# Fitting an antibody to stage III sporulation protein AH

This site on stage III sporulation protein AH poses a problem of mixed chemistry. Its strands expose hydrophobic side chains, a helix presents histidine and glutamate, and its loops offer positive charges and bare backbone. An antibody Fv must complement these together, burying nonpolar surface without stranding polar groups.

Target sequence: MWIFSTEPKGKSYEELIDFAASLCNEFMLVRRKKDNASENVKNLLKDLNEFIIEEKEQQSWPGTRIGGYALVYYFKLNDITKEIIKKYSEGLYSWIEPLLLQDLCFLKENREPWIINTAHEKFSFISNCSNDEIDKLTSISGIELEEI

Starting Fv: VH: EVQLQESGPSLVKPSQTLSLTCSVTGDLILTFQQSWIRKFPGNKLEYMGYIQPVPKTGYHPSLKSRISITRDTSKNQHYLQLSSVTTEDTATYYCANRGADYWGEGTLVTVSA VL: DIVLTQSPATLSVTPGDSVSLSCRASQSVDDYLHWYQQKSHESPRLLIKYADDLMSGIPSRFSGSGSGTDFTLSINSVETEDFGMYFCQQDYDEPVTFGGGTKLEIK

The two are predicted to dock like this:
Amino acid sequence: MWIFSTEPKGKSYEELIDFAASLCNEFMLVRRKKDNASENVKNLLKDLNEFIIEEKEQQSWPGTRIGGYALVYYFKLNDITKEIIKKYSEGLYSWIEPLLLQDLCFLKENREPWIINTAHEKFSFISNCSNDEIDKLTSISGIELEEI
Amino acid sequence: EVQLQESGPSLVKPSQTLSLTCSVTGDLILTFQQSWIRKFPGNKLEYMGYIQPVPKTGYHPSLKSRISITRDTSKNQHYLQLSSVTTEDTATYYCANRGADYWGEGTLVTVSA
Amino acid sequence: DIVLTQSPATLSVTPGDSVSLSCRASQSVDDYLHWYQQKSHESPRLLIKYADDLMSGIPSRFSGSGSGTDFTLSINSVETEDFGMYFCQQDYDEPVTFGGGTKLEIK
Repeated sequence: MWIFSTEPKGKSYEELIDFAASLCNEFMLVRRKKDNASENVKNLLKDLNEFIIEEKEQQSWPGTRIGGYALVYYFKLNDITKEIIKKYSEGLYSWIEPLLLQDLCFLKENREPWIINTAHEKFSFISNCSNDEIDKLTSISGIELEEI
Repeated sequence: EVQLQESGPSLVKPSQTLSLTCSVTGDLILTFQQSWIRKFPGNKLEYMGYIQPVPKTGYHPSLKSRISITRDTSKNQHYLQLSSVTTEDTATYYCANRGADYWGEGTLVTVSA
Repeated sequence: DIVLTQSPATLSVTPGDSVSLSCRASQSVDDYLHWYQQKSHESPRLLIKYADDLMSGIPSRFSGSGSGTDFTLSINSVETEDFGMYFCQQDYDEPVTFGGGTKLEIK
């Protein structure tokens, strides 16, 4: 597994999203606060609405466990949704309520996590990855990874 | 399941370095980040700091000049070092994962001449 | 540093009473406010995450509310096993800080 030693921001974030879209077929976002009335979240969900694969109440998601339930959205990752992900944020750790939904994660087939992002702790890592994927990631300017 | 256990000396002399070990078993994702917390006499808690696997740390500012949190991933252990201790460092020391839903049993450390 | 002020410092009650414990932050912590119980000779136990999210295995008589700067832990019908210390903690901003604690004791 590999950890991000710096936050992907700006161009590095955009290139990371493009690379994730070439490897993964889904992404997920978490809504812990169902009464979140943020205009930004409303617009985000409106833009993503036709790409929702599933909405599930869950007590956990990659890297996080809670006692009650959060609403987890699973979205199709494609050439359209990757641009929506870039539109709403300039960095990986900005995916935090109330301004956005929480903990943007990228998923391979069968929802195997590839990027696990605990945004408010500023902690993200890559799992289920090949050395070739890491080599390609580290070629992106501003992406810094350390093996764990 | 996740298990954490503190170990180290229970008595340390003033001006010495307090050194504790946290041994961790269980879910790797939930245990990637570890914290040290202490409870003073009088039931006050202090969050001392945390460590991420790439040794990126965050320390309480009041401790920054004398604290070091390190890890050994091959042993699944995390270490606390607190230098130049005084009797005011007498406390029960806990390790916990950063989400703080798993805690060690705690170890009382007394700083006394 | 974000200071968390807990009140009252001590709350003396009879089993069966309902109680509320207050935690006030010196600045907004959004909902990044968590509650812990610590009984004598035990480690702290996470009761509530994100102000109002009751952890699995915690009795339903415990509940939390609030956001921003004012937070409350409520216990409906206190049981004898509930006596001990209660702490709030924020991780909205570094350094992570705890409140001073409320002691819940038998009257």

All structures and outcomes here are model predictions, and none comes from an experiment. Residues are numbered sequentially along each chain, and antibody residues are marked VH or VL. Each mutant is built on and compared with the baseline, the best design up to that point.

## 1. VH Phe32 to Leu

VH Phe32, in CDR-H1, rests against target Met1, Phe123, Phe125 and Ile148. Changing it to Leu is predicted to stabilize the complex, and the mutant becomes the baseline. Leucine keeps the same partners, so the contacts do not explain the gain; its flexible side chain may simply fit this hydrophobic patch more comfortably.

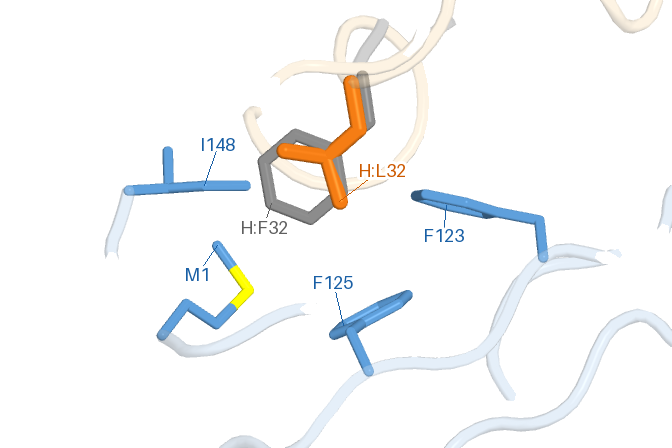
VH Phe32 to Leu beside target Met1, Phe123, Phe125 and Ile148, with the old side chain gray, the new one orange and the target blue. The close-ups each come from a single predicted structure, whose polar contacts are dashed; only those that persist from model to model count as bonds in the text.

## 2. VH Asp101 to Arg

VH Asp101, in CDR-H3, pairs with target Arg65 in the starting model but has no lasting target contact in the baseline. With Arg here, predicted binding is much weaker, and the edit is dropped. The arginine finds no steady partner either. Repulsion from target Arg65 or a disturbed loop could be responsible.

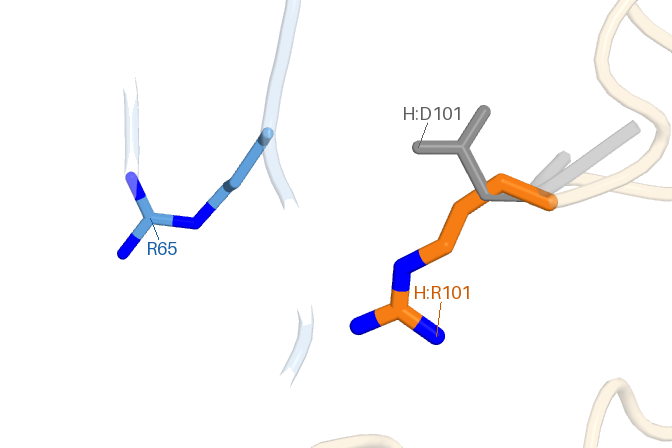
VH Asp101 to Arg, shown with target Arg65.

## 3. VH Leu30 to Phe and VL Tyr50 to Glu

VH Leu30 makes no persistent target contact, while VL Tyr50, in CDR-L2, lies against target Arg32 and Ile66. The pair of edits is predicted to be very harmful and is discarded. The mutant cannot be placed reliably on the target. Losing the ring's packing is a plausible cause, but the VH edit may contribute.

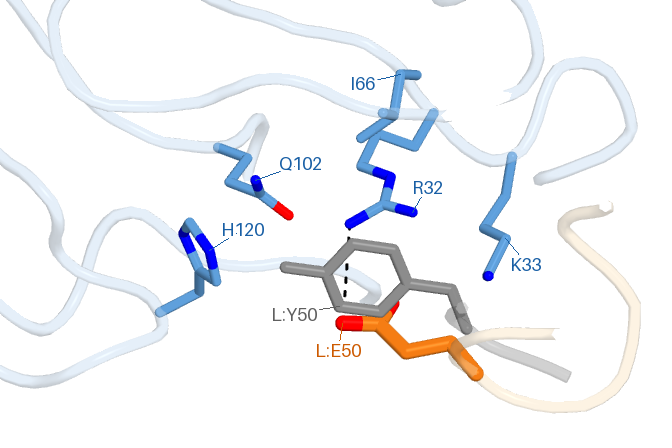
VL Tyr50 to Glu, with target Arg32, Lys33, Ile66, Gln102 and His120.

## 4. VH Leu30 to Ile and VH Gly99 to Tyr

VH Leu30 has no regular partner on the target, and VH Gly99, in CDR-H3, only grazes target Glu121. Predicted affinity is far lower for this mutant, so the baseline stands. No dependable binding geometry emerges. A tyrosine may crowd the space that glycine leaves open, although the edits cannot be judged separately.

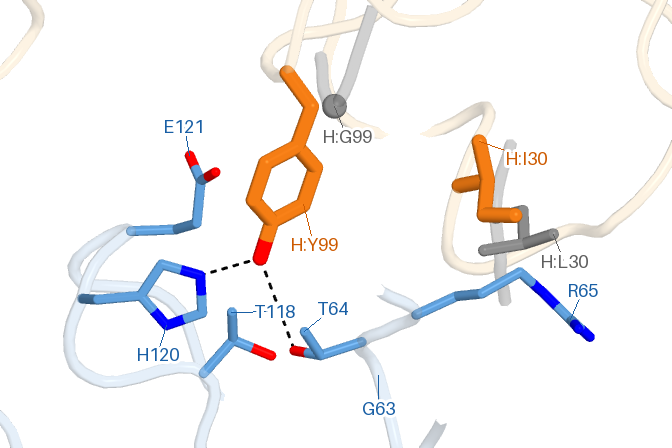
VH Gly99 to Tyr and VH Leu30 to Ile, with target residues including Arg65, His120 and Glu121.

## 5. VL Asp53 to Tyr and VL Ser56 to Tyr

In CDR-L2, VL Asp53 touches target Ile66 and Gly67 and hydrogen-bonds to the backbone of Gly67 and Gly68. VL Ser56 just brushes target Gly67. Together the edits are predicted to destabilize the complex, and neither is kept.

VL Tyr53 bonds instead to the backbone of target Arg32 and packs against Arg32, Ile66, Gly68 and Tyr69, while VL Tyr56 remains peripheral. VL Leu54 gains a backbone bond to target Gly68, but VL Asp31 stops packing against target Lys33. The new contacts may not repay the loss of a compact carboxylate suited to the glycine loop.

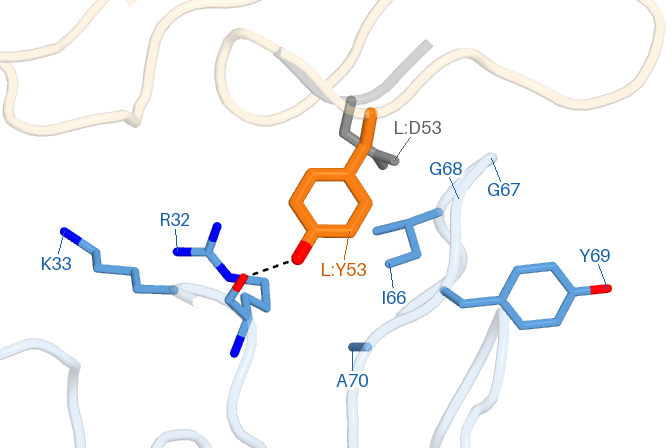
VL Asp53 to Tyr, with target Arg32, Lys33 and the stretch from Ile66 to Ala70.

## 6. VL Asp30 to Tyr

VL Asp30, in CDR-L1, forms a salt bridge with target Lys33. Predicted binding is stronger with Tyr, and the edit is carried forward. The ring settles against target Pro98, and neighboring VL Tyr32 gains a hydrogen bond to target Gln102. Aromatic rings pack well on proline, and the lost bridge is probably affordable because VL Asp31 also pairs with that lysine.

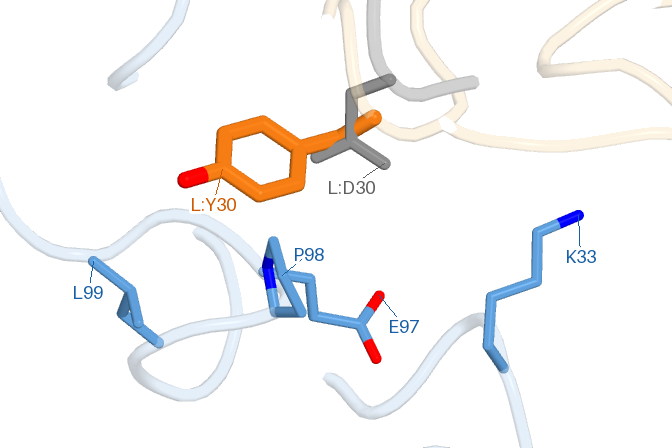
VL Asp30 to Tyr, with target Lys33, Glu97, Pro98 and Leu99.

## 7. VH Leu32 to Val

In the current baseline, VH Leu32 contacts target Phe123 and Ile148. The Val mutant is inferior by the score and is set aside. Valine retains only target Phe123, which suggests that it is too short to span the patch.

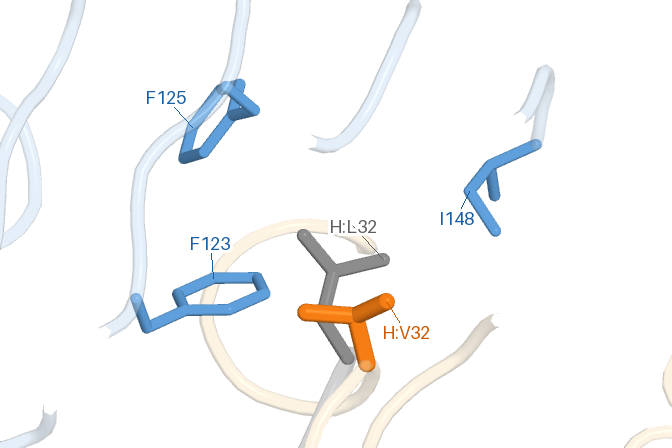
VH Leu32 to Val, with target Phe123, Phe125 and Ile148.

## 8. VH Val54 to Leu

VH Val54, in CDR-H2, sits against target Ile3 and Ser5. Lengthening it to Leu lowers predicted affinity, so Val stays. Leucine keeps both partners and adds target Glu146. Extra contact is thus no guarantee of gain, perhaps because the larger side chain shields a carboxylate from water.

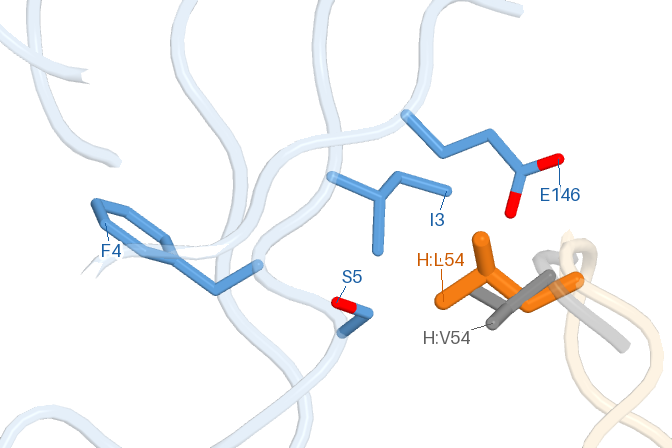
VH Val54 to Leu, with target Ile3, Phe4, Ser5 and Glu146.

## 9. VH Gln52 to Tyr and VL Glu94 to Asp

VH Gln52, in CDR-H2, packs against target Phe123 and hydrogen-bonds to the backbone of target Glu121. VL Glu94, in CDR-L3, has no consistent target contact. The combination is predicted to be helpful, and both edits enter the baseline.

VH Tyr52 preserves the glutamine's interactions, reaches target Ile3 and adds a bond to the backbone of target Lys122. VL Asp94 still lacks a partner. Elsewhere, VL Lys49 gains a bond to the backbone of target Arg65, while VH Leu32 loses target Ile148 and VH Val54 loses target Ser5. Tyrosine's blend of ring and hydroxyl is the likelier source of the gain, though no mutant isolates it.

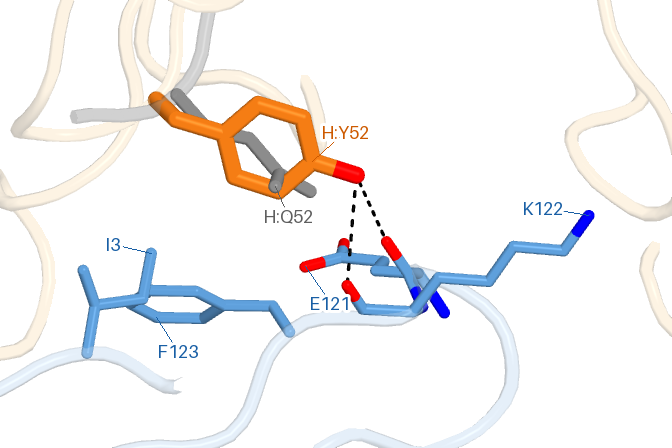
VH Gln52 to Tyr, with target Ile3, Glu121, Lys122 and Phe123.

## 10. VH Gln33 to Asp

VH Gln33, in CDR-H1, hydrogen-bonds to target Glu121 and leans on target Phe123. Asp is predicted to destabilize the complex severely and is not adopted. It puts a negative charge beside the glutamate, likely turning attraction into repulsion. Other contacts shift too: VH Ile29 and VH Leu32 lose their packing on the target phenylalanines, and VL Asp31 approaches the like charge of target Glu97.

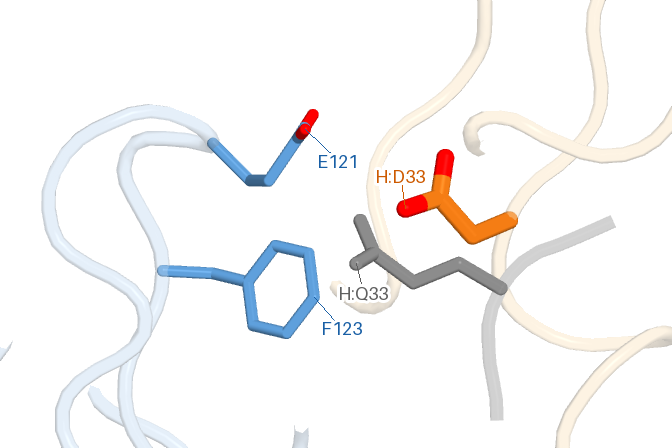
VH Gln33 to Asp, with target Glu121 and Phe123.

## 11. VH Pro55 to Gly and VL Asp53 to Asn

VH Pro55, in CDR-H2, skims target Glu146, while VL Asp53 bonds to the backbone of target Gly67 and Gly68. Predicted binding is far weaker after these edits, and the baseline is unchanged. The model gives no trustworthy arrangement of the complex. Glycine may loosen CDR-H2, and neutral asparagine may hold the target backbone less firmly; either could account for the loss.

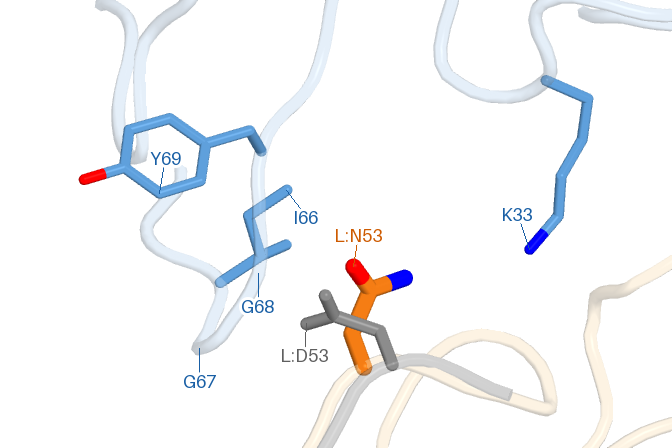
VL Asp53 to Asn, with target Lys33 and the stretch from Ile66 to Tyr69.

## 12. VH Val54 to Thr

VH Val54 now packs against target Ile3 and Glu146. Thr, though nearly the same shape, is predicted to be very harmful and is rejected. It keeps both contacts and adds target Ser5, so lost partners are not the explanation. A hydroxyl in place of a methyl may be costly to bury against isoleucine.

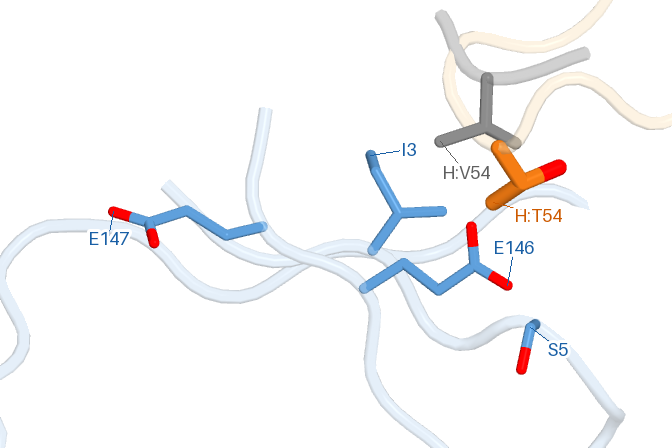
VH Val54 to Thr, with target Ile3, Ser5, Glu146 and Glu147.

## 13. VL Asp31 to Arg

VL Asp31, in CDR-L1, forms salt bridges with target Arg32 and Lys33 and also packs against the lysine. Predicted affinity falls sharply with Arg, so Asp remains. The mutant's position on the target is uncertain. Charge reversal presumably removes the bridges and forces positive groups together.

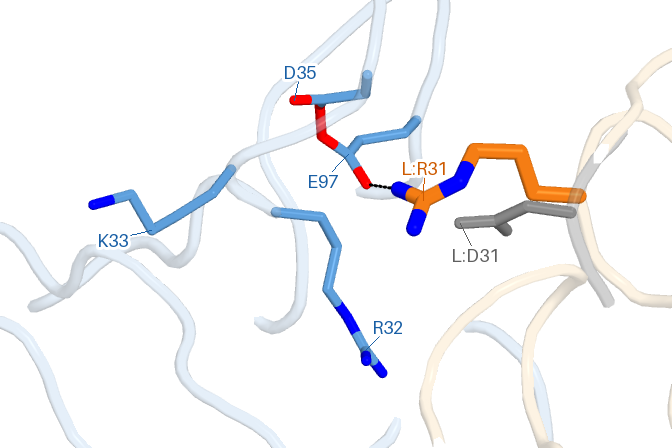
VL Asp31 to Arg, with target Arg32, Lys33, Asp35 and Glu97.

## 14. VH Leu32 to Pro

VH Leu32 now lies against target Phe123 and Phe125. The Pro mutant is greatly inferior by the score and is not retained. Proline touches only target Phe123. VH Ile29 also loses target Phe125, and VL Lys49 loses its bond to target Arg65. Proline probably both underfills the patch and distorts CDR-H1.

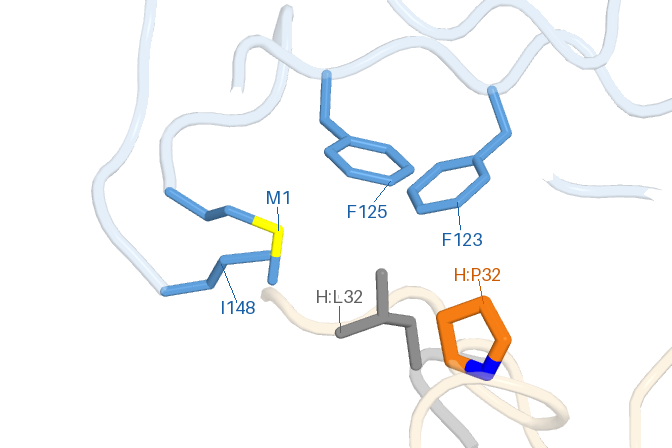
VH Leu32 to Pro, with target Met1, Phe123, Phe125 and Ile148.

## What this target wants from a binder

The best design carries VH Leu32, VH Tyr52, VL Tyr30 and VL Asp94. Its interface is modelled with confidence, and its predicted binding is much stronger than that of the starting Fv.

Final Fv: VH: EVQLQESGPSLVKPSQTLSLTCSVTGDLILTLQQSWIRKFPGNKLEYMGYIYPVPKTGYHPSLKSRISITRDTSKNQHYLQLSSVTTEDTATYYCANRGADYWGEGTLVTVSA VL: DIVLTQSPATLSVTPGDSVSLSCRASQSVYDYLHWYQQKSHESPRLLIKYADDLMSGIPSRFSGSGSGTDFTLSINSVETEDFGMYFCQQDYDDPVTFGGGTKLEIK

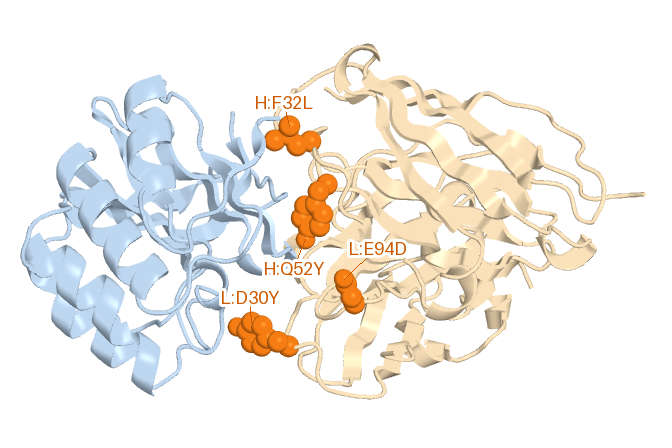
The whole final complex, with the target pale blue, the binder pale orange and the side chains that differ from the start as orange spheres.

On the target's hydrophobic strands, the predictions favor closely fitted side chains: Leu at VH 32 against Phe123 and Phe125, and Val at VH 54 against Ile3. VH Ile29 and VH Pro53 complete this packing. Beside target Glu121, they favor a neutral hydrogen-bond donor at VH 33 and, less certainly, Tyr at VH 52.

Along the target's loops, they favor Asp at VL 31 for Arg32 and Lys33, and Tyr at VL 30 for Pro98. VL Tyr50 on target Ile66 and VL Asp53 on the glycine backbone also appear worth keeping, although both are changed only in paired edits.

The predictions disfavor like charges facing each other, Arg at VH 101, Val or Pro at VH 32, and a longer or more polar side chain at VH 54. Throughout, matching size and polarity appears to matter more than adding contacts.